# Designing a minibinder against Bacillus subtilis CoiA

The surface that this binder covers on the competence protein CoiA is built from helices and loops, with basic and polar side chains set among prolines and aromatic rings. The binder is a helical protein of 63 residues.

Target sequence: MFHLLGAQQNQKLKRRRFFCPVCGGELAVKLGLQKAPHFAHKQNKSCAIDIEPESAYHLEGKRQLYVWLKTQRASPILEPYIRTINQRPDVMARIKEHMLAVEYQCATIAPDVFQKRTEGFKQEGIIPQWIMGYSRLKRTASSFYQLSTFHWQFINASPYRELICYCPERRSFLRLSHIIPFYTNHSYSSVQTIPIHRAGAGDLFFTEPKPSIQYSGWTKAIHRFRHKPHRFNSKETNRLRLLFYEKRQTPFSFLPTEVFVPVRKGAVFKSPVFVWQGFLYLFMTDLGGKRAPIRFSAVLQQCKLHIHNKNIALRSECSEECLSEAVKQYIDFLCKKGFLRETQKEVYVLNQPAGGIHSMQDLIERDRSCFIE

Starting binder: DPLAQQAAFARQDFKFYLTMGFSPEARRDFARHIERLADQLEREGRDGDLIRELRRFARELLA

This is the structural model for those sequences.
Amino acid sequence: MFHLLGAQQNQKLKRRRFFCPVCGGELAVKLGLQKAPHFAHKQNKSCAIDIEPESAYHLEGKRQLYVWLKTQRASPILEPYIRTINQRPDVMARIKEHMLAVEYQCATIAPDVFQKRTEGFKQEGIIPQWIMGYSRLKRTASSFYQLSTFHWQFINASPYRELICYCPERRSFLRLSHIIPFYTNHSYSSVQTIPIHRAGAGDLFFTEPKPSIQYSGWTKAIHRFRHKPHRFNSKETNRLRLLFYEKRQTPFSFLPTEVFVPVRKGAVFKSPVFVWQGFLYLFMTDLGGKRAPIRFSAVLQQCKLHIHNKNIALRSECSEECLSEAVKQYIDFLCKKGFLRETQKEVYVLNQPAGGIHSMQDLIERDRSCFIE
Amino acid sequence: DPLAQQAAFARQDFKFYLTMGFSPEARRDFARHIERLADQLEREGRDGDLIRELRRFARELLA
């Protein structure tokens, strides 16, 4: 158990002289009741670095992460100043041949500030490792989390598109991995809780975990959509809704199961899963109705066209490779389930559907059976 | 016109809510949505025929 300073230790700190590592000016120890202990300059001097007060939660989490990194033999340094980029990471550490800047983020951060810090560390050959506090994380259902633009900037900056959180009160990491968006701010993920005393830094930061997948939560999200589709009233969802009605005489609640495929690489899309898959589904079934071959390159080109026309939105910059992988995973799933059959390399034909859907109950049962491995 | 589009969607969906095995809870939720649309049209002084149609749909969903 890490102990806070007592009254006697507080008196010792007040008697010691402390100096700013940047300007050399003398610091005062501030031991107030409303803010965590911190340093402030004694004089009204211009200094390139201001020492800002921290919440008790953030300070304790940073302390626990520092101590943990010592047990990991990572030679951690608390709050070093890096002059070339004018940045002060919470903890800097070395794991194997890598230098890491461990950033413990408990409050909101402006996107341009986040980007500048991340790029600055990379410029110096330092790997930025962002860890979020628990207070910004909302669980909405089993394996479902509300992940906003704030969370996605951390996820997109991570090498495995994951979110690592730490809570000093629980002394545990929470790791969200294999994140699959259902709609813009609600995502399915594999979830691990890792007590800090059992956590290996090399494993946590440099190994992608195997997915822990139970698709019952995903299927329940589909069923919630089908019973309350009017909750989706964005321009993009309404455009798809109109097209399904016009082209397929299909009400939005009856969207085919095949537009709800949980593909891992689908995290590149900001649009709901049924939006980006819905547009591609319409294209493929149009070709299938004409008995025309479905070429992967044509499906990918349709996806790019919809992105250009703002029918489909991306979360961030996405390489052609990343987009291609997402579409390929979707098509591969459809082949696995017999909706498509590959007749030549990257050329498909639409298979005959088995039987009609006569009720919502039929459709719910089809959803359930489709996502059993 | 977003409100008119939502009313058109409600008209399209109404018959499916009655005939395709939606739960009583789903039908009640849809009826509430339709009543909110009708209330919004009324506040804007919009076409009274559409308002009457929407309120009829809500009553039929709850019957």

At the start, the binder's first helix lies along target Asn238, Arg241, Tyr245 and Pro251. The following loop meets target Phe254 and Met360, and the second helix faces target His227, Lys228 and His230.

All structures and outcomes here are computed predictions, untested by experiment. Each step changes the parent sequence, meaning the best design so far, and is compared with it.

## 1. Gln6Tyr, Asp13Gly, Phe16Tyr

With Gln6Tyr, Asp13Gly and Phe16Tyr, predicted affinity falls sharply, and no reliable complex emerges. In the parent sequence, binder Gln6 only grazes the target, Phe16 rests on target Pro251, and Asp13 forms a salt bridge with target Arg241. Glycine cannot make that bridge and tends to destabilize helices, which makes it a plausible but unproven cause.

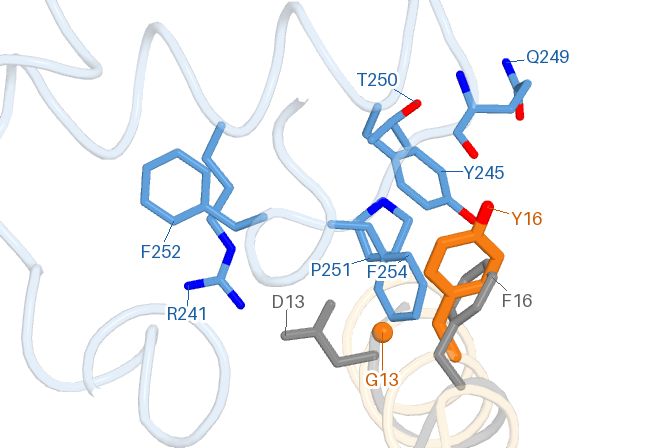
Phe16Tyr and Asp13Gly overlaid on the parent pose near target Arg241 and Pro251, with old side chains gray, new ones orange and target residues blue. Each close-up shows one of several predicted models, with close polar atoms joined by dashes; the text goes by what most predictions agree on, which may be fewer bonds.

## 2. Gln5Thr, Gln6Leu, Asp29Tyr

Gln5Thr, Gln6Leu and Asp29Tyr together are far inferior by the score, leaving the binder's placement uncertain. Binder Gln5 normally hydrogen-bonds to target Asn238, and Asp29 pairs with target Lys228. Threonine may be too short for the first role, and tyrosine lacks the charge for the second.

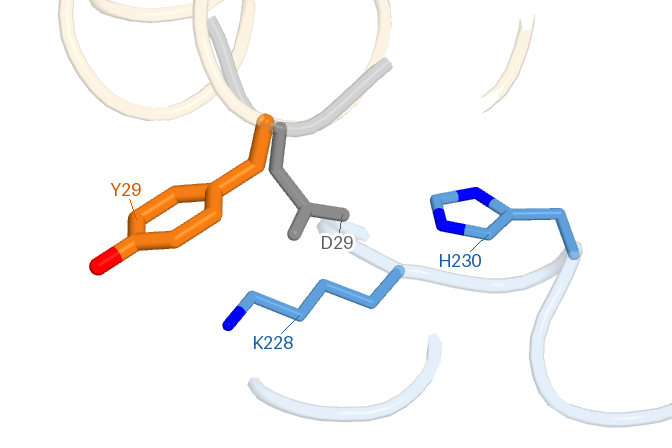
Asp29Tyr overlaid on the parent pose, with target Lys228 and His230.

## 3. Phe9Met, Asp13Leu

Phe9Met with Asp13Leu is expected to reduce affinity greatly, and yields no trustworthy pose. A flexible methionine replaces the ring lying against target Asn238 and Arg241, while leucine removes the arginine's charged partner. Either loss could be responsible.

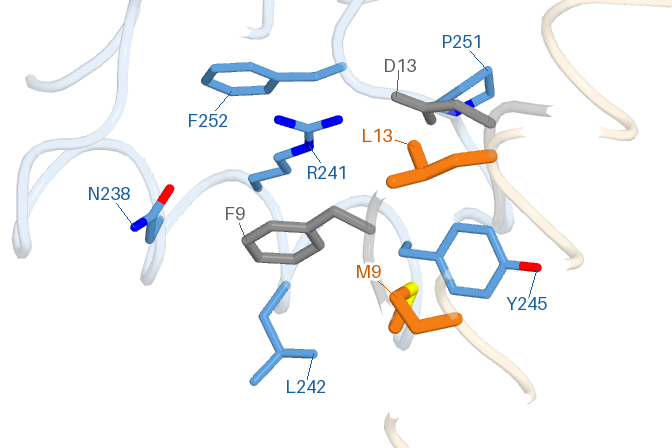
Asp13Leu and Phe9Met overlaid on the parent pose, near target Asn238 and Arg241.

## 4. Tyr17Phe

Tyr17Phe leaves predicted affinity essentially unchanged and is not retained. The tyrosine brushes target His227 and Pro229, whereas phenylalanine settles against Pro229. Binder Phe30 also gains contact with target His230, but Asp29 loses its salt bridge, so gains and losses may cancel.

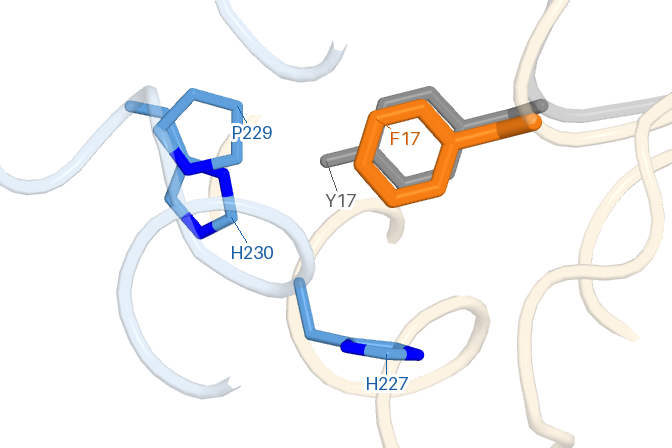
Tyr17Phe beside target His227, Pro229 and His230.

## 5. Gln6Asn

Gln6Asn is inferior by the score. Glutamine lightly touches target Asn233 and Asn238, while the shorter asparagine grazes only Asn233. So small a contact difference explains little, though asparagine's weaker preference for helices may contribute.

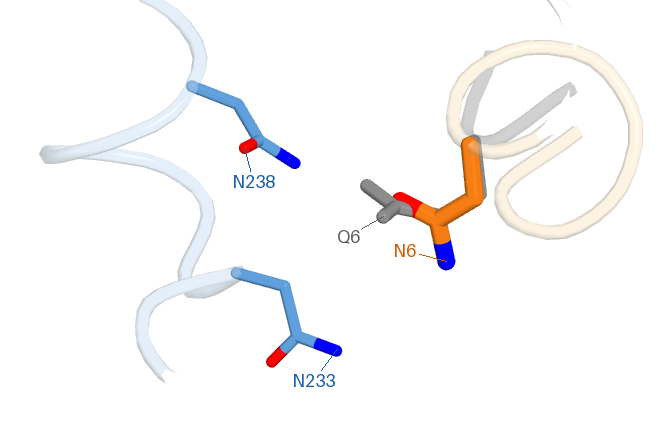
Gln6Asn beside target Asn233 and Asn238.

## 6. Phe9Gln, Asp29Phe

Combining Phe9Gln and Asp29Phe makes predicted affinity fall steeply, with no dependable binding mode. Glutamine gives up the flat aromatic face against target Asn238 and Arg241, and phenylalanine offers target Lys228 no countercharge. Their effects cannot be separated.

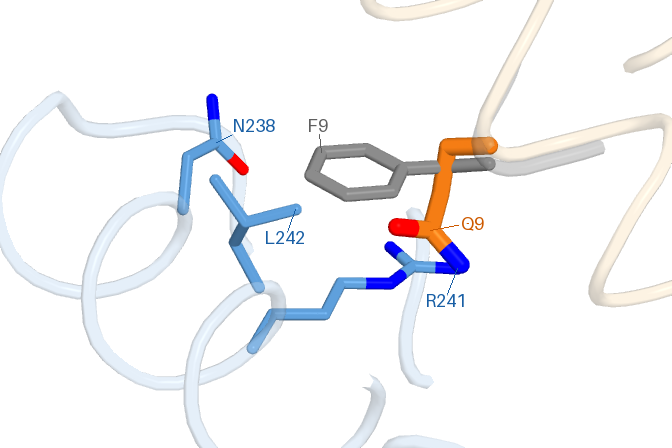
Phe9Gln overlaid on the parent pose, with target Asn238, Arg241 and Leu242.

## 7. Gln12Arg

Gln12Arg is expected to enhance affinity, and the variant becomes the parent sequence. Like glutamine, arginine packs against target Tyr245, but it also hydrogen-bonds to that residue's backbone. A long side chain tipped with hydrogen-bond donors can do both jobs, which probably explains the gain.

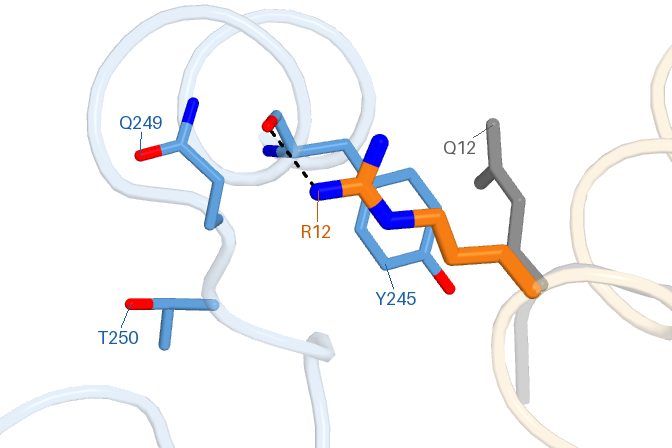
Gln12Arg beside target Tyr245, Gln249 and Thr250.

## 8. Gln5Arg, Arg12Tyr, Ala26Asp

The set Gln5Arg, Arg12Tyr and Ala26Asp is markedly inferior by the score. Binder positions 5 and 12 still touch target Asn238 and Tyr245, respectively, but both lose their hydrogen bonds. Asp26 adds one to target His227, apparently without compensating. Elsewhere, binder Phe30 gains contact with target His230, and Met20 loses contact with target His358.

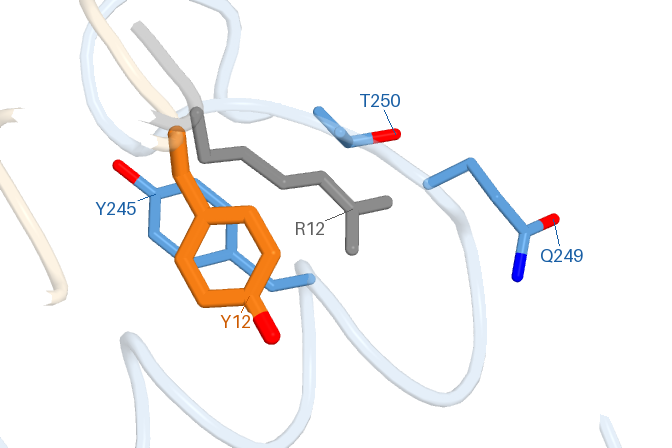
Arg12Tyr beside target Tyr245, Gln249 and Thr250.

## 9. Ser23Glu

Ser23Glu is about level by the score, so the parent sequence stands. Both side chains only skim target His227 from the binder's loop, and the added charge finds no firm partner.

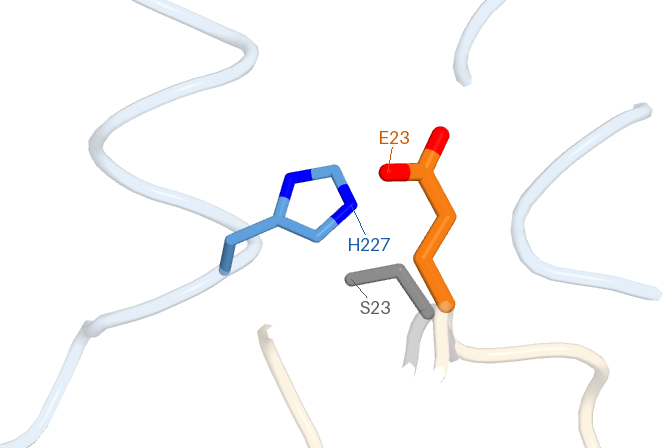
Ser23Glu beside target His227.

## 10. Met20Glu, Asp29Gln

Under Met20Glu and Asp29Gln, predicted affinity drops heavily and the pose becomes unreliable. Binder Met20 lies against target Phe254 and His358, with a backbone-to-backbone hydrogen bond to target Met360. Glutamate would put a charge into this largely nonpolar contact. Glutamine also removes the acid beside target Lys228 and His230, so both changes are suspect.

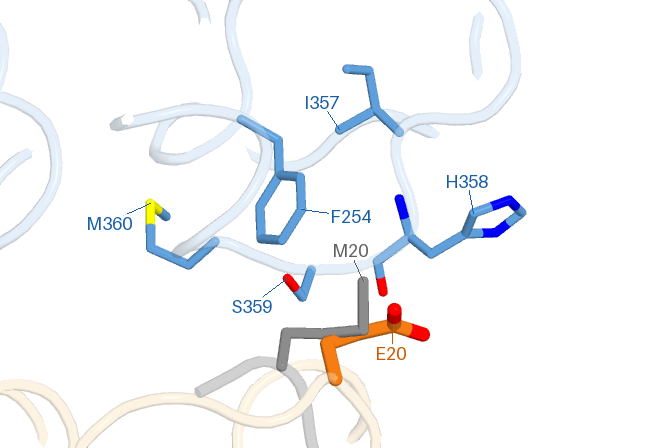
Met20Glu overlaid on the parent pose, near target Phe254, His358 and Met360.

## 11. Arg12Leu, Asp13Glu

Arg12Leu plus Asp13Glu is expected to reduce affinity. Leucine spreads over target Tyr245, Gln249, Thr250 and Pro251 but cannot make arginine's hydrogen bond. Glu13 abandons target Arg241 and Tyr245 for Pro251 and Ser253, and binder Gln5 and Gln6 lose their hydrogen bonds too. Broader packing apparently fails to replace these polar links, and keeping a negative charge does not guarantee keeping a salt bridge.

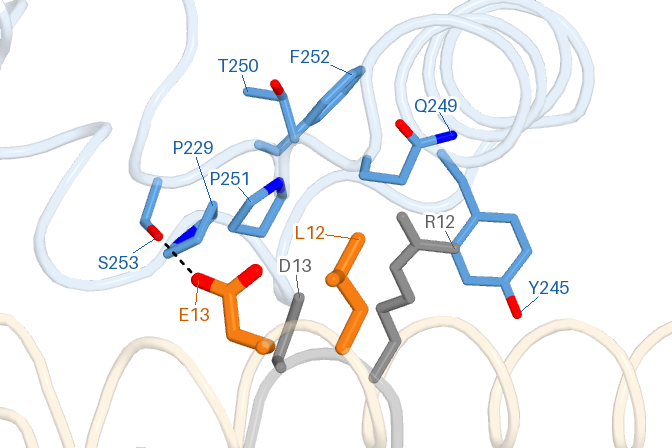
Asp13Glu and Arg12Leu near target Tyr245, Pro251 and Ser253.

## 12. Phe16Tyr, Tyr17Phe

With Phe16Tyr and Tyr17Phe, predicted affinity rises, and both enter the parent sequence. Tyr16 keeps the contact with target Pro251, while position 17 goes from glancing contacts to packing on target Pro229. Aromatic faces commonly sit well against proline rings. Tyr17Phe alone was neutral in an earlier background, however, so the gain cannot be assigned to either change.

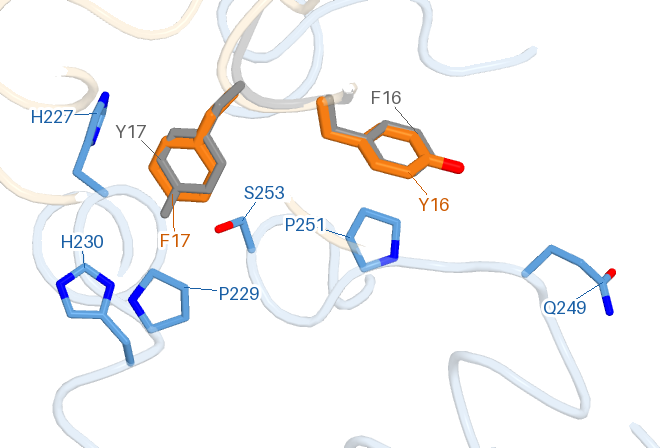
Tyr17Phe and Phe16Tyr near target Pro229 and Pro251.

## 13. Phe9Tyr, Asp29Glu

Phe9Tyr and Asp29Glu give a design far inferior by the score, and the binder shifts position. Residue 9 leaves target Asn238, Arg241, Leu242 and Tyr245 for Ser359. Residue 29 leaves target Lys228 for Pro251 and Phe252, and binder Gln5 loses target Asn238. Even an added hydroxyl and methylene may be too much for these sites.

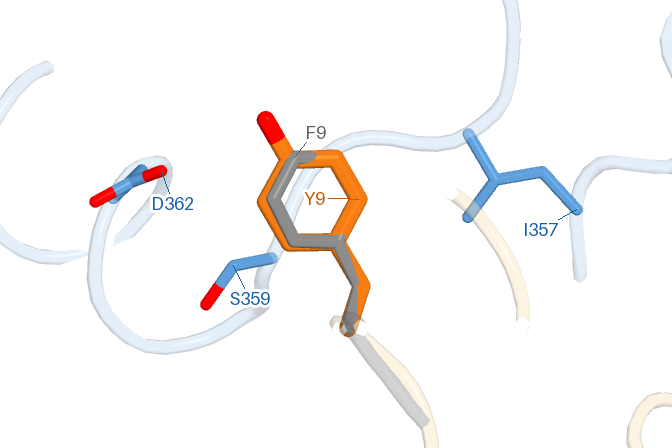
Phe9Tyr with the old binder overlaid on the new pose, near target Ile357, Ser359 and Asp362.

## 14. Phe17Leu, Ala26Leu

Pairing Phe17Leu with Ala26Leu is expected to reduce affinity severely, and no convincing complex forms. One change removes the ring on target Pro229, and the other adds bulk where alanine fits against target His227. Lost packing, crowding or both could be at work.

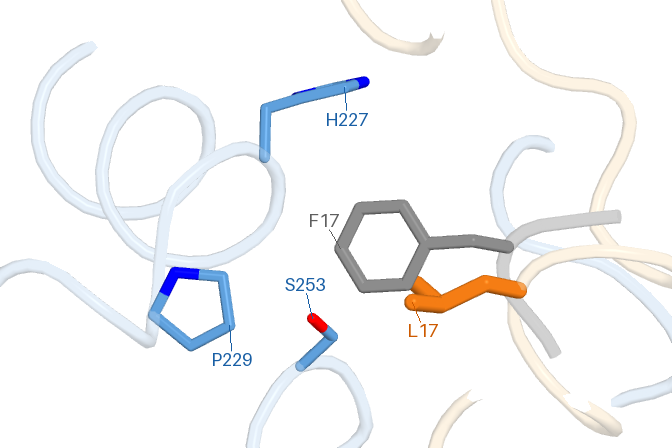
Phe17Leu overlaid on the parent pose, with target His227, Pro229 and Ser253.

## 15. Pro2Ala, Ser23Glu, Phe57Asn

Pro2Ala, Ser23Glu and Phe57Asn are together superior by the score, and all are carried forward. Binder positions 2 and 57 make no lasting target contact before or after, position 23 still just grazes target His227, and Met20 loses its contact with target His358. The interface therefore does not explain the gain, which may arise within the binder itself.

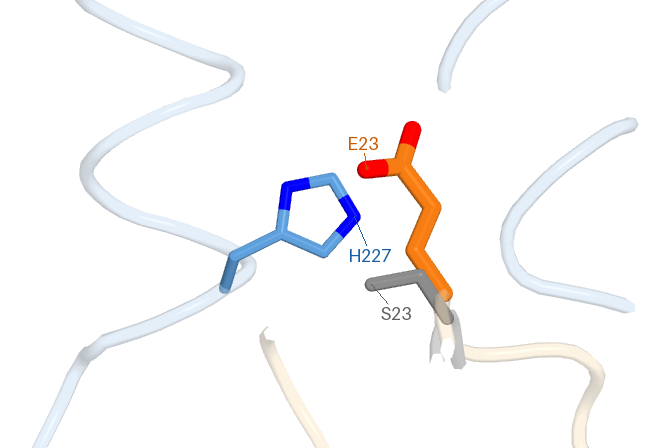
Ser23Glu next to target His227.

## 16. Gln5Leu, Asp13Val, Phe22Glu

After Gln5Leu, Asp13Val and Phe22Glu, predicted affinity falls a long way, and the binder has no credible placement. The nonpolar replacements cannot reproduce Gln5's hydrogen bond to target Asn238 or Asp13's links to target Arg241 and Tyr245. Glutamate, meanwhile, replaces a ring nestled among target His227, Ser253, Phe254 and Met360. Any of these mismatches could matter.

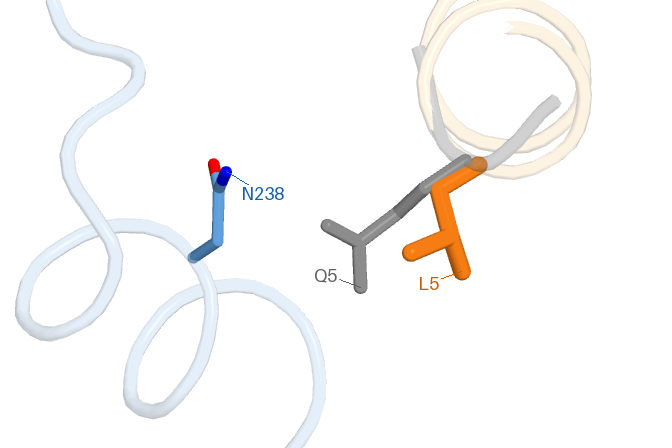
Gln5Leu overlaid on the parent pose, with target Asn238.

## What CoiA wants from a binder

The best design comes from step 15 and carries Pro2Ala, Gln12Arg, Phe16Tyr, Tyr17Phe, Ser23Glu and Phe57Asn. It is far superior to the start by the score, with a confidently predicted interface.

Final binder: DALAQQAAFARRDFKYFLTMGFEPEARRDFARHIERLADQLEREGRDGDLIRELRRNARELLA

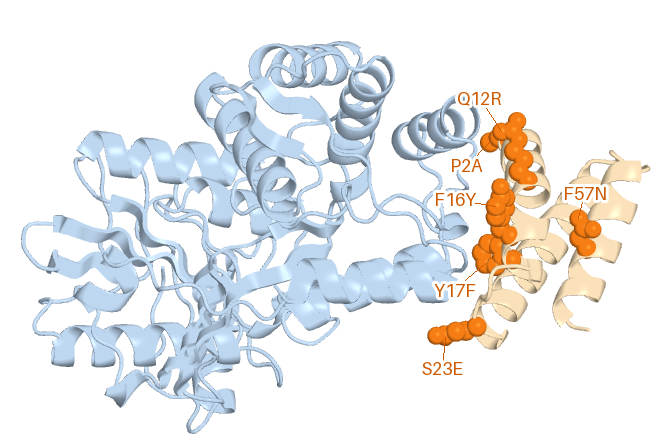
The final complex, with the target pale blue, the binder pale orange and side chains that differ from the start as orange spheres.

On the binder's first helix, the predictions favor glutamine at 5 for target Asn238, glutamine over asparagine at 6, and phenylalanine at 9 against target Arg241, Leu242 and Tyr245. Arginine suits position 12 beside target Tyr245, although its backbone hydrogen bond is absent from the final model. Aspartate at 13 pairs with target Arg241, and aromatic rings at 16 and 17 cover target Pro251 and Pro229.

In the loop, the predictions favor nonpolar Met20 and Phe22 against target Phe254 and Met360. On the second helix, they favor a small Ala26 beside target His227 and Asp29 between target Lys228 and His230, with binder His33 also resting on His230.

The changes to avoid are charges at binder positions 20 and 22, loss of phenylalanine at 9 or of the ring at 17, and replacement of Gln5, Asp13 or Asp29, even glutamate for aspartate. These warnings come from combined changes, so each position's own share remains uncertain.